Designing a minibinder against a bacteriophage transcription regulator

One leucine stands out on this target. It sits near the start of a helix, and the starting binder surrounds it with aromatic, aliphatic and polar side chains. Beyond it runs a hydrophobic strip formed by two helices and bordered by charged residues. The target is a bacteriophage transcription regulator protein from Pseudomonadota, and the binder is a helical miniprotein of 72 residues. All structures and binding effects here are computed, not measured.

Target sequence: MEREMKDAMQLEFPPEYPELLEQMGQIIGRKLVEHGLGREQAQSAAFEIAESIRTEIGGVQQYIPRGLRFQLSRRDQEIFEKFNGQNYHQLAHSYHLSEMQVRNIVKRGLARERAARQASLL

Starting binder: QSVAELFLEVYRELKSKSPEAAEQFLIIFSGFAEWIEEQEREGRPLLAPPEEMYKIFLRVSRDVLIKRIRAQ

Co-folded model of the target and the binder:
């Protein structure tokens, strides 16, 4: 399924902004609006927090081995280990996820394996 | 320093400067906690281990809110 922003909260983020940080900002902004902050102020605060985390993690990533940057949940590790190259639909059914979610899990797992292999060459 | 210890340290610092900022901090923290739980439900990996994510968030939110207090 193509990812689209839900209408529940519509904050503006730059193109290609990190998905996890954008999601975090949307939730934070929604909470702020729900508690009476104006929409513009909530947008500004949520984006500034997301930007500050992005910068902090970017700096930290230069000092942390690449394998540690890509932490997988226990469920995601199981899915990645069971992935055989073609069984997206079966995994989605088994774990009550969409096929898109499974594809993203596999993509992240492959990136983690590549980063770990490169770190071992250093 | 534990996440709980850092949380209390940040909360006390903000409250001493601005009760409004301390209240906003609690709201922002609740949003971050909800985001963490949503990532677990969605099966999305975090950018760092959960404990580290919380510590980064607490330091960042403190700095952002202090900056906003000073801009007033």
């Amino acid at each position: 399924m193509e990812r689209e922003m839900k209408d529940a909260m519509q904050l503006e983020f730059p193109p290609e902004y990190p998905e996890l940080l954008e999601q975090m900002g949307q939730i934070i902004g929604r909470k702020l609006v729900e508690h009476g902050l104006g929409r513009e102020q909530a947008q500004s605060a949520a984006f500034e927090i997301a930007e500050s985390i992005r910068t902090e993690i970017g700096g930290v990533q230069q000092y942390i081995p690449r394998g540690l940057r890509f932490q997988l949940s226990r469920r995601d590790q199981e899915i990645f280990e069971k992935f055989n190259g073609q069984n997206y639909h079966q995994l989605a059914h088994s774990y009550h996820l969409s096929e898109m979610q499974v594809r993203n899990i596999v993509k992240r797992g492959l990136a983690r394996e590549r980063a770990a292999r490169q770190a071992s060459l250093l | 320093q534990s996440v709980a210890e850092l949380f209390l340290e940040v909360y006390r610092e903000l409250k001493s400067k601005s009760p409004e900022a301390a209240e906003q901090f609690l709201i922002i923290f609740s949003g971050f906690a909800e985001w963490i739980e949503e990532q677990e439900r969605e099966g999305r990996p975090l950018l760092a281990p959960p404990e580290e994510m919380y510590k980064i968030f607490l330091r960042v939110s403190r700095d952002v809110l202090i900056k906003r207090i000073r801009a007033q």

The binder's helix 2 lies along the target helix that carries this leucine, Leu20, together with Met24, Ile27, Ile28 and Leu32. Binder helix 3 covers the target's Ala45, Ile49 and Ile53, and the loop joining helices 2 and 3 closes around the Leu20 end. Each round alters the binder, starting from the best design so far, and is judged against that design.

Round 1. K67D probably impairs binding. Lys67, on binder helix 3, forms a salt bridge with the target's Glu48, and with aspartate there the binder can no longer be placed reliably on the target. A plausible reading is that, in this design, an attraction at the edge of the site gives way to repulsion between two carboxylates. The starting design stays.

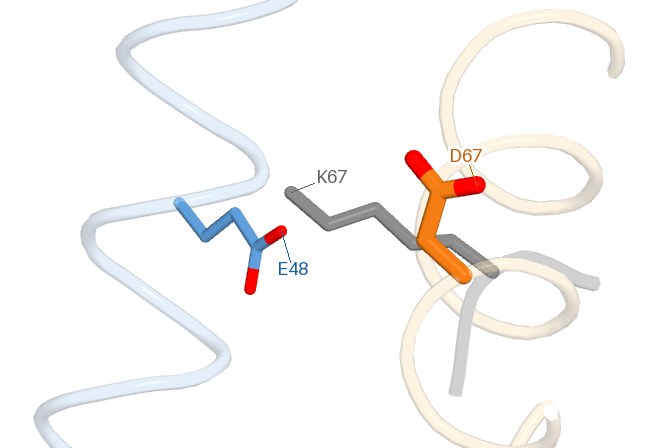
K67D beside target Glu48, with the old side chain in gray, the new one in orange and the target's residues in blue. In every panel, a dashed line is a polar contact in that particular model; a bond that most other predictions lack is treated as absent in the text.

Round 2. In this model, W35K appears to leave the binder worse at binding the target. Trp35, on helix 2, lies against the target's Leu20, Gln23, Met24 and Ile27 and donates a hydrogen bond to the Leu20 backbone. The variant has no dependable modelled arrangement. A flexible, charged lysine is presumably a poor substitute for a broad ring over this largely nonpolar patch, and the change is dropped.

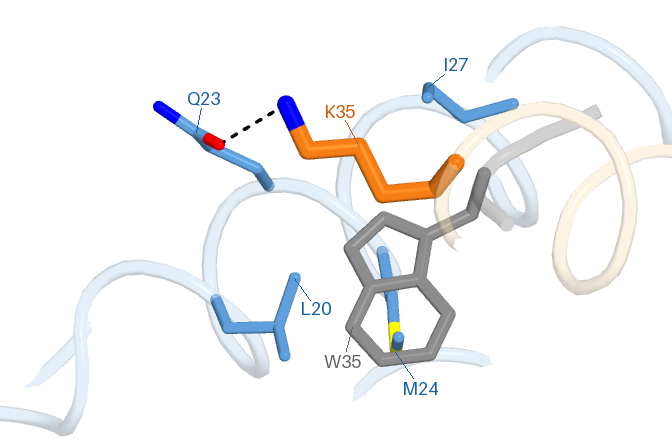
W35K with target Leu20, Gln23, Met24 and Ile27.

Round 3. It would seem that G43R/V60Y/K67Y leaves predicted affinity for the target lower. The binder's loop residue Gly43 only grazes target Arg108, while on helix 3 Val60 nestles against target Ile49, Ser52 and Ile53, and Lys67 pairs with target Glu48. The variant's placement is uncertain. Crowding at position 60 and the loss of a charge pair are both possible, but no single change can be blamed. None is kept.

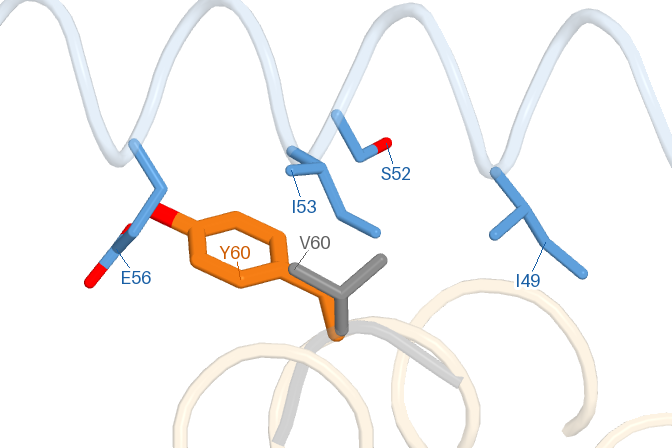
V60Y, overlaid on the earlier design's pose, with target Ile49, Ser52, Ile53 and Glu56.

Round 4. When I56N is introduced, the modelled complex is weaker. Ile56, on helix 3, rests against the target's Ile53 and Glu56, and the asparagine variant settles into no clear binding mode. Asparagine is similar in size, but its amide needs hydrogen-bond partners, so the likely cost is putting a polar group into a nonpolar contact. Ile56 stays.

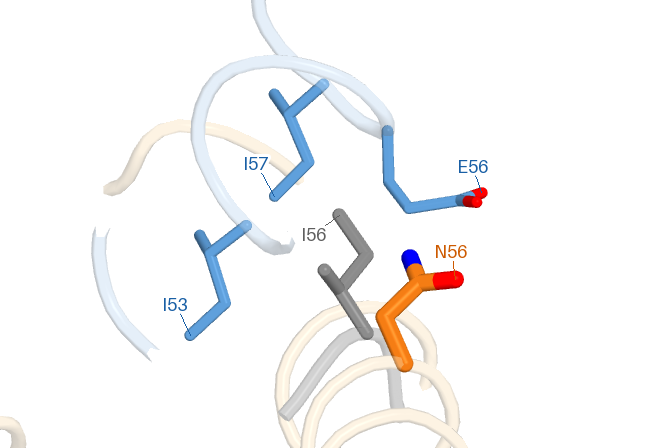
I56N with target Ile53, Glu56 and Ile57.

Round 5. G31W seems to diminish computed affinity. Gly31, on helix 2, faces the target's Ile27, Ile28 and Lys31 but hardly makes contact, and the variant cannot be positioned with confidence. A glycine in an interface need not mark a cavity. Here it may let the helices approach closely, leaving no room for an indole ring. The glycine is retained.

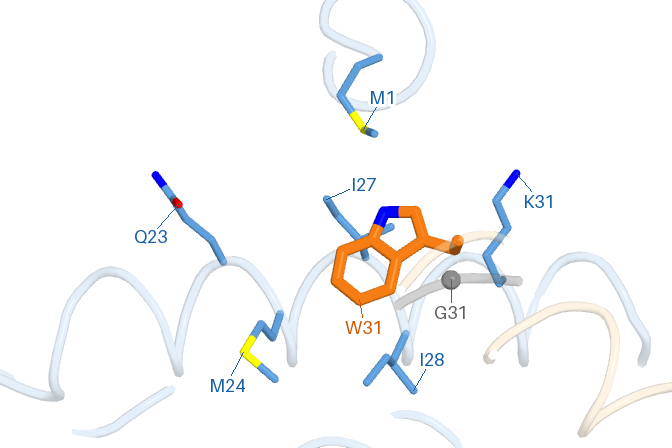
G31W among target Gln23, Met24, Ile27, Ile28 and Lys31.

Round 6. After R44K, predicted binding remains comparable. The binder's loop residue Arg44 forms a salt bridge with target Glu19 and leans on target Leu20, whereas lysine merely brushes target Gln23. Losing these contacts has no clear cost, which suggests they contribute little, as is common for charge pairs open to water. The starting design is still the best design so far.

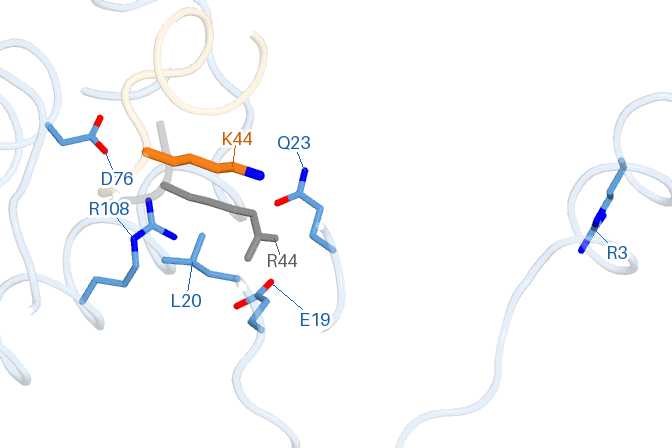
R44K with target residues including Glu19, Leu20 and Gln23.

Round 7. G43I/F57W/V60H is predicted to impair binding. Gly43 in the loop has only a glancing contact, but on helix 3 both Phe57 and Val60 press against target Ile49, with the valine also meeting target Ser52 and Ile53. No trustworthy complex emerges for the variant. A larger ring and a polar histidine could disturb this hydrophobic cluster, and replacing glycine could strain the loop. These effects cannot be separated, and the set is discarded.

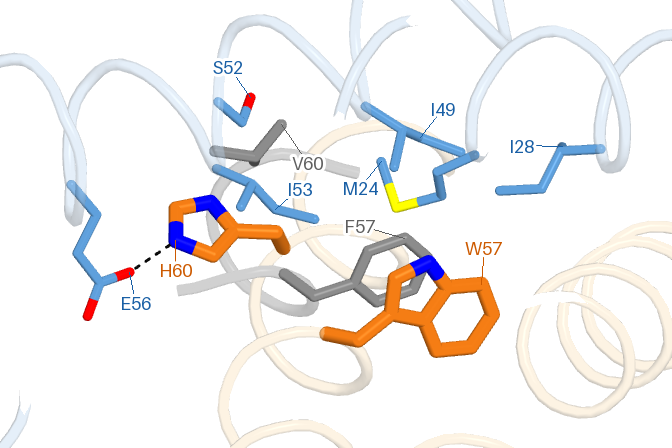
F57W/V60H with target Met24, Ile28, Ile49, Ser52, Ile53 and Glu56.

Round 8. In this model, R68A appears to leave the binder worse at binding the target. Arg68, late in helix 3, hydrogen-bonds to the target's Ser44, lies over its Ala45 and forms a salt bridge with its Glu48. The variant's position is unresolved, but a methyl group can make neither polar interaction. Arginine probably helps for as long as it holds these contacts, and it stays.

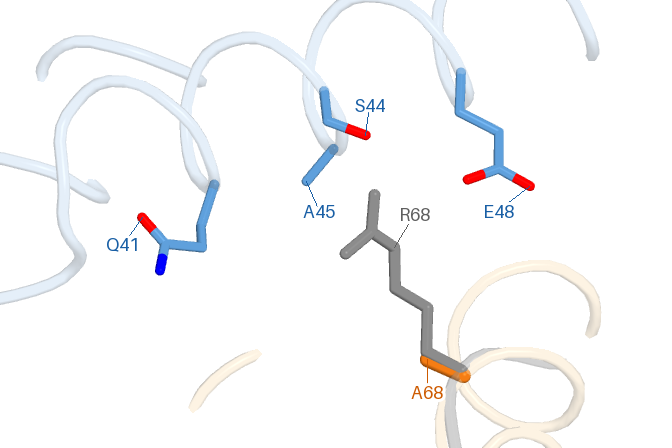
R68A, overlaid on the earlier design's pose, with target Gln41, Ser44, Ala45 and Glu48.

Round 9. It would seem that E20K leaves predicted affinity higher. Binder position 20 is on helix 2, and neither glutamate nor lysine there holds a lasting contact with the target, so the contacts do not explain the gain. Reversing a charge might act through long-range electrostatics or the binder's own fold. This variant becomes the best design so far.

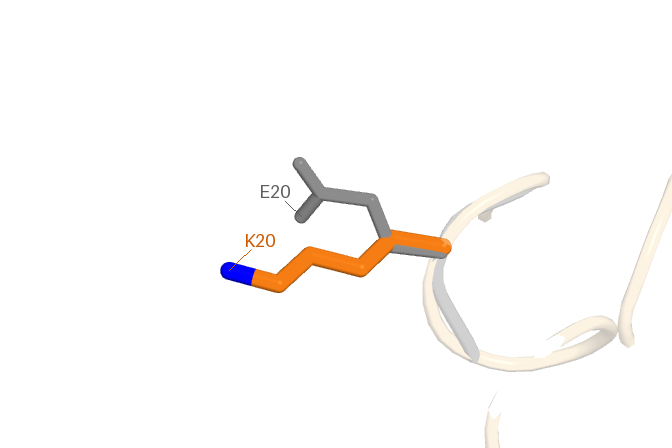
E20K, with the earlier binder overlaid on the variant's pose and no target residue near enough to draw.

Round 10. When I27H/Q39S/P45V is introduced, the modelled complex is much weaker. On helix 2, the binder's Ile27 fits against target Lys31, Leu32 and His35, and its Gln39 hydrogen-bonds to target Gln23. Pro45 in the loop skims target Leu20 and Leu72. The variant has no reliable placement. Histidine is more polar, serine has less reach and valine lacks proline's backbone constraint, so any of them could contribute. All are dropped.

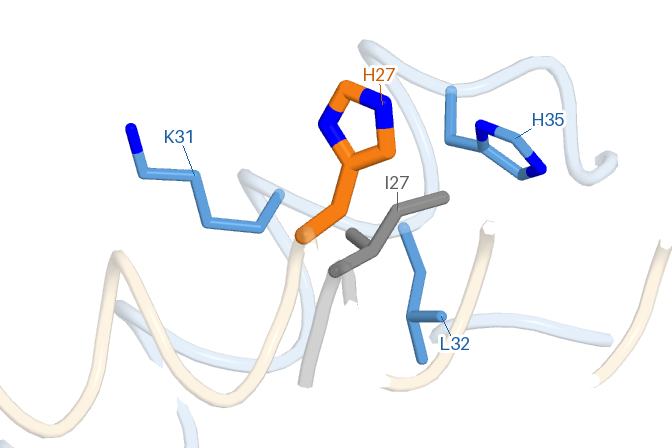
I27H with target Lys31, Leu32 and His35.

Round 11. K67D, now made alongside the binder's Lys20, seems to diminish computed affinity. The salt bridge to target Glu48 disappears, and the aspartate makes only a faint contact with target Met100, outside the main site. As in round 1, the charge pair appears useful in this version of helix 3, and Lys67 stays.

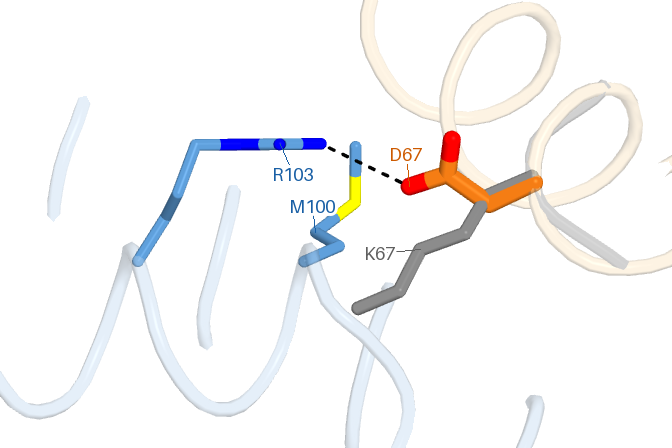
K67D, with the earlier binder overlaid on the variant's pose, near target Met100 and Arg103.

Round 12. After V64Y, predicted binding improves. Val64, on helix 3, touches the target's Glu48 and Ile49, and tyrosine keeps both while extending to target Ala45. Meanwhile the binder's Arg68 leaves that alanine, and its Gln39 loses the hydrogen bond to target Gln23. The ring's wider coverage of the target helix seems to outweigh these losses. Tyr64 is carried forward with Lys20.

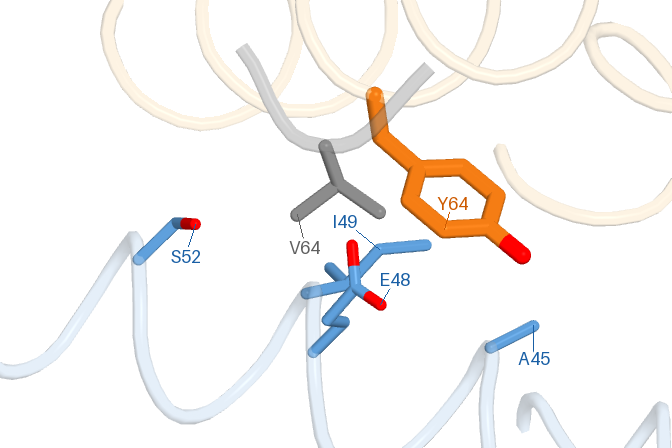
V64Y with target Ala45, Glu48, Ile49 and Ser52.

Round 13. Q39N/K67D/R68A probably improves binding, by this prediction. At position 39 on helix 2, asparagine only brushes target Leu20 and Gln23, much as glutamine does. Asp67 gives up the salt bridge to target Glu48, and position 68 has no persistent contact before or after. These contacts do not account for the gain, and no one change can take the credit. Notice, though, that K67D and R68A each lose when tried alone in earlier designs. With Tyr64 present, Arg68 is already disengaged, and this end of helix 3 may depend less on charge pairs. All three changes are kept.

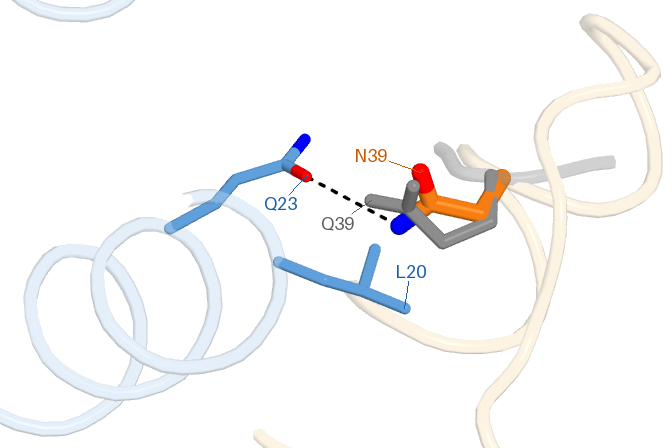
Q39N, with the earlier binder overlaid on the variant's pose, beside target Leu20 and Gln23.

Round 14. In this model, E38R appears to leave the binder worse at binding the target. Glu38, on helix 2, makes only slight contact with target Ile27, but arginine brings a positive charge close to target Arg30. Repulsion is the likely cause, a reminder that a residue with little direct contact still feels nearby charges. Glu38 stays.

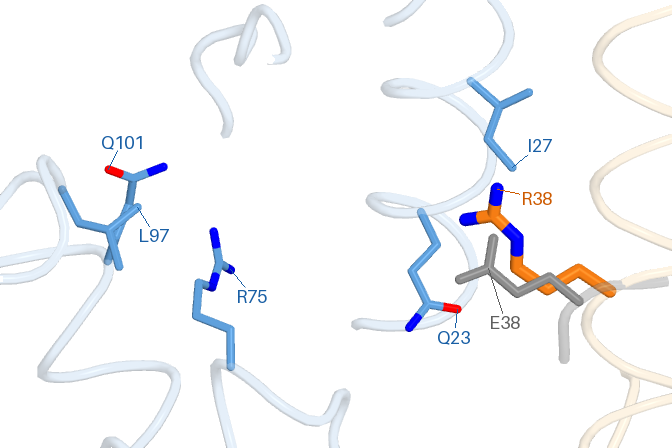
E38R with target residues including Gln23 and Ile27.

Round 15. It would seem that L46I/V60W/Y64R leaves predicted affinity far lower. Leu46 in the loop lightly touches target Leu20, while the binder's Val60 and Tyr64 together cover the target helix from Ala45 to Ile53. The variant finds no well-defined position. Tryptophan may be too large for the valine's space, and arginine trades an aromatic face for a charge, though neither is tested alone. The set is rejected.

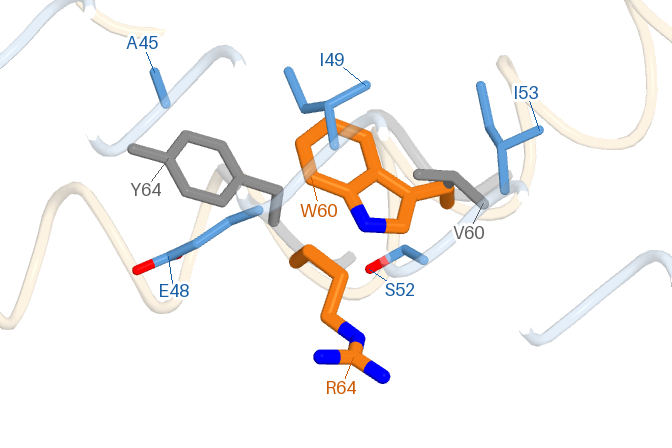
V60W/Y64R, overlaid on the earlier design's pose, with target Ala45, Glu48, Ile49, Ser52 and Ile53.

Round 16. When S61A is introduced, the modelled complex is about as tight as before. Neither serine nor alanine at this helix 3 position keeps a contact with the target. Exchanging small side chains that do not reach the partner would be expected to matter little, and the change is not adopted.

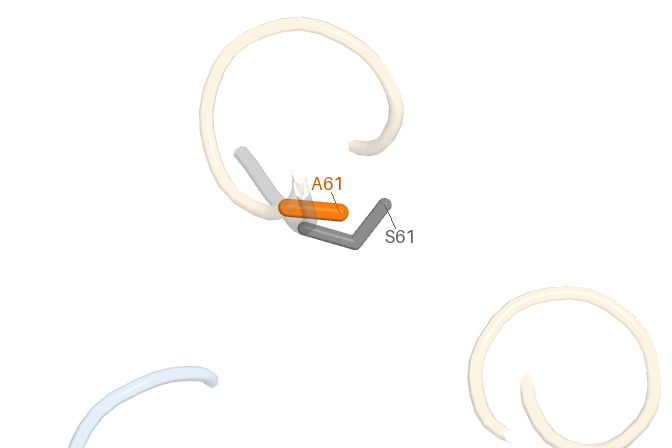
S61A, with no target residue near enough to draw.

Round 17. W35F/E42K/L47W seems to enhance computed affinity. Phe35 covers the same target residues as tryptophan, namely Leu20, Gln23, Met24 and Ile27, without the backbone hydrogen bond. In the loop, Trp47 offers a larger surface than leucine to the same target Leu20, Leu21 and Ile57. Position 42, ending helix 2, has no steady partner either way. Elsewhere, binder Leu46 settles onto target Leu20 and binder Phe57 onto target Ile28, while packing is lost between binder Glu34 and target Lys31 and between binder Met53 and target Ile57. The hydrophobic surfaces may fit better overall. All three changes enter the best design so far.

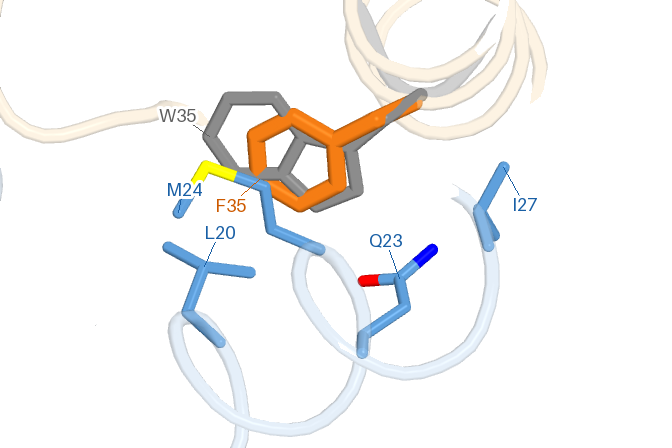
W35F, with the earlier binder overlaid on the variant's pose, beside target Leu20, Gln23, Met24 and Ile27.

Round 18. After F35W, predicted binding deteriorates. Tryptophan covers the same patch and regains its hydrogen bond to the target's Leu20 backbone, while binder Phe57 shifts from target Ile28 to target Ile49. This reversal isolates position 35 and favors phenylalanine in the present design. Perhaps the smaller ring lets its neighbors fit better, and that is worth more than the hydrogen bond. Phe35 stays.

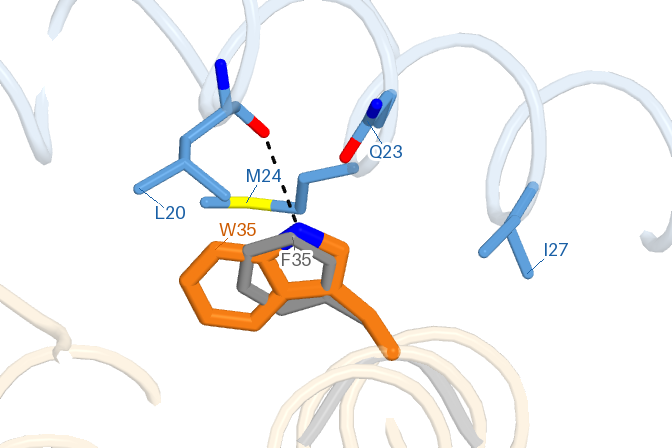
F35W, with the earlier binder overlaid on the variant's pose, beside target Leu20, Gln23, Met24 and Ile27.

Round 19. L46T probably makes no difference to modelled binding. Threonine in the loop rests against target Leu20 as leucine does, and binder Trp47 adds a contact with target Ile53. A smaller, partly polar side chain apparently suffices here, but with no clear gain Leu46 is retained.

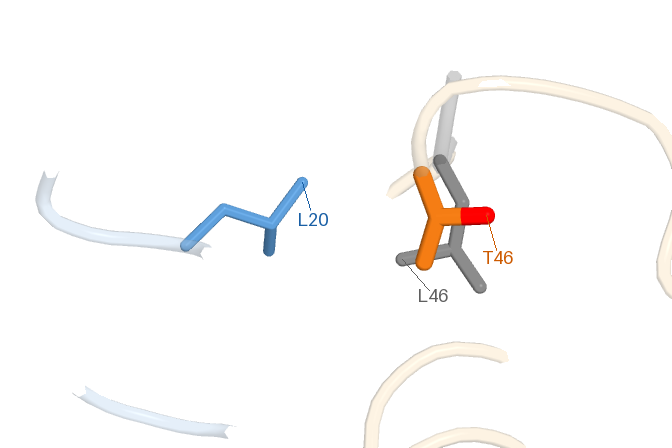
L46T, with the earlier binder overlaid on the variant's pose, beside target Leu20.

The best design overall is the one from round 17. It carries E20K/W35F/Q39N/E42K/L47W/V64Y/K67D/R68A, has a confidently modelled interface and is predicted to bind far better than the starting design.

Final binder: QSVAELFLEVYRELKSKSPKAAEQFLIIFSGFAEFIEENERKGRPLWAPPEEMYKIFLRVSRDYLIDAIRAQ

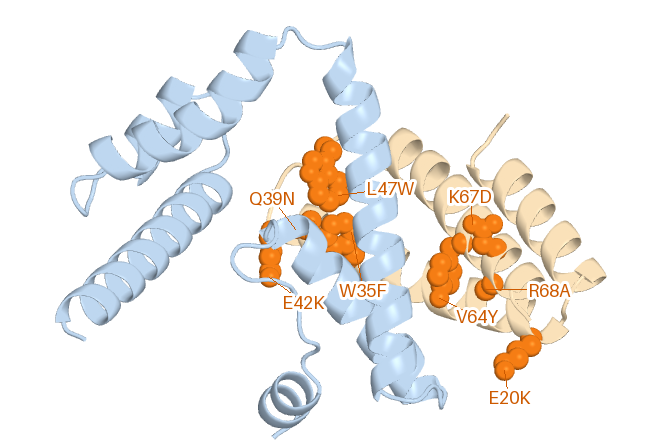
The final complex, with the target in pale blue, the binder in pale orange and the side chains that differ from the start as orange spheres.

What does this target want from a binder? The predictions favor closely fitted nonpolar side chains along its two helices. Around target Leu20, they favor an aromatic ring at binder position 35, with phenylalanine ahead of tryptophan in the final setting, and a large hydrophobic residue at 47, although tryptophan there is never tested alone. The binder's Ile27, Ile28, Phe32, Ile56, Phe57 and Val60 cover the rest of the strip, and tyrosine does better than valine at 64, where it reaches target Ala45.

Around the rim, the final model pairs binder Glu34 with target Arg30 and Lys31, binder Arg44 with target Glu19 and binder Arg59 with target Glu56, while binder Asn39 hydrogen-bonds to target Gln23. Such contacts vary in worth. Lysine serves about as well at 44, and the positive charges at 67 and 68 help early designs yet are absent from the best one. Lysine is favored at binder position 20 for reasons the contacts do not reveal.

The predictions argue against lysine at binder position 35, asparagine at 56, a bulky ring in place of Gly31 and a positive charge at 38, near target Arg30. Large rings at position 60 also call for caution, since every variant carrying one fares worse, though always in the company of other changes.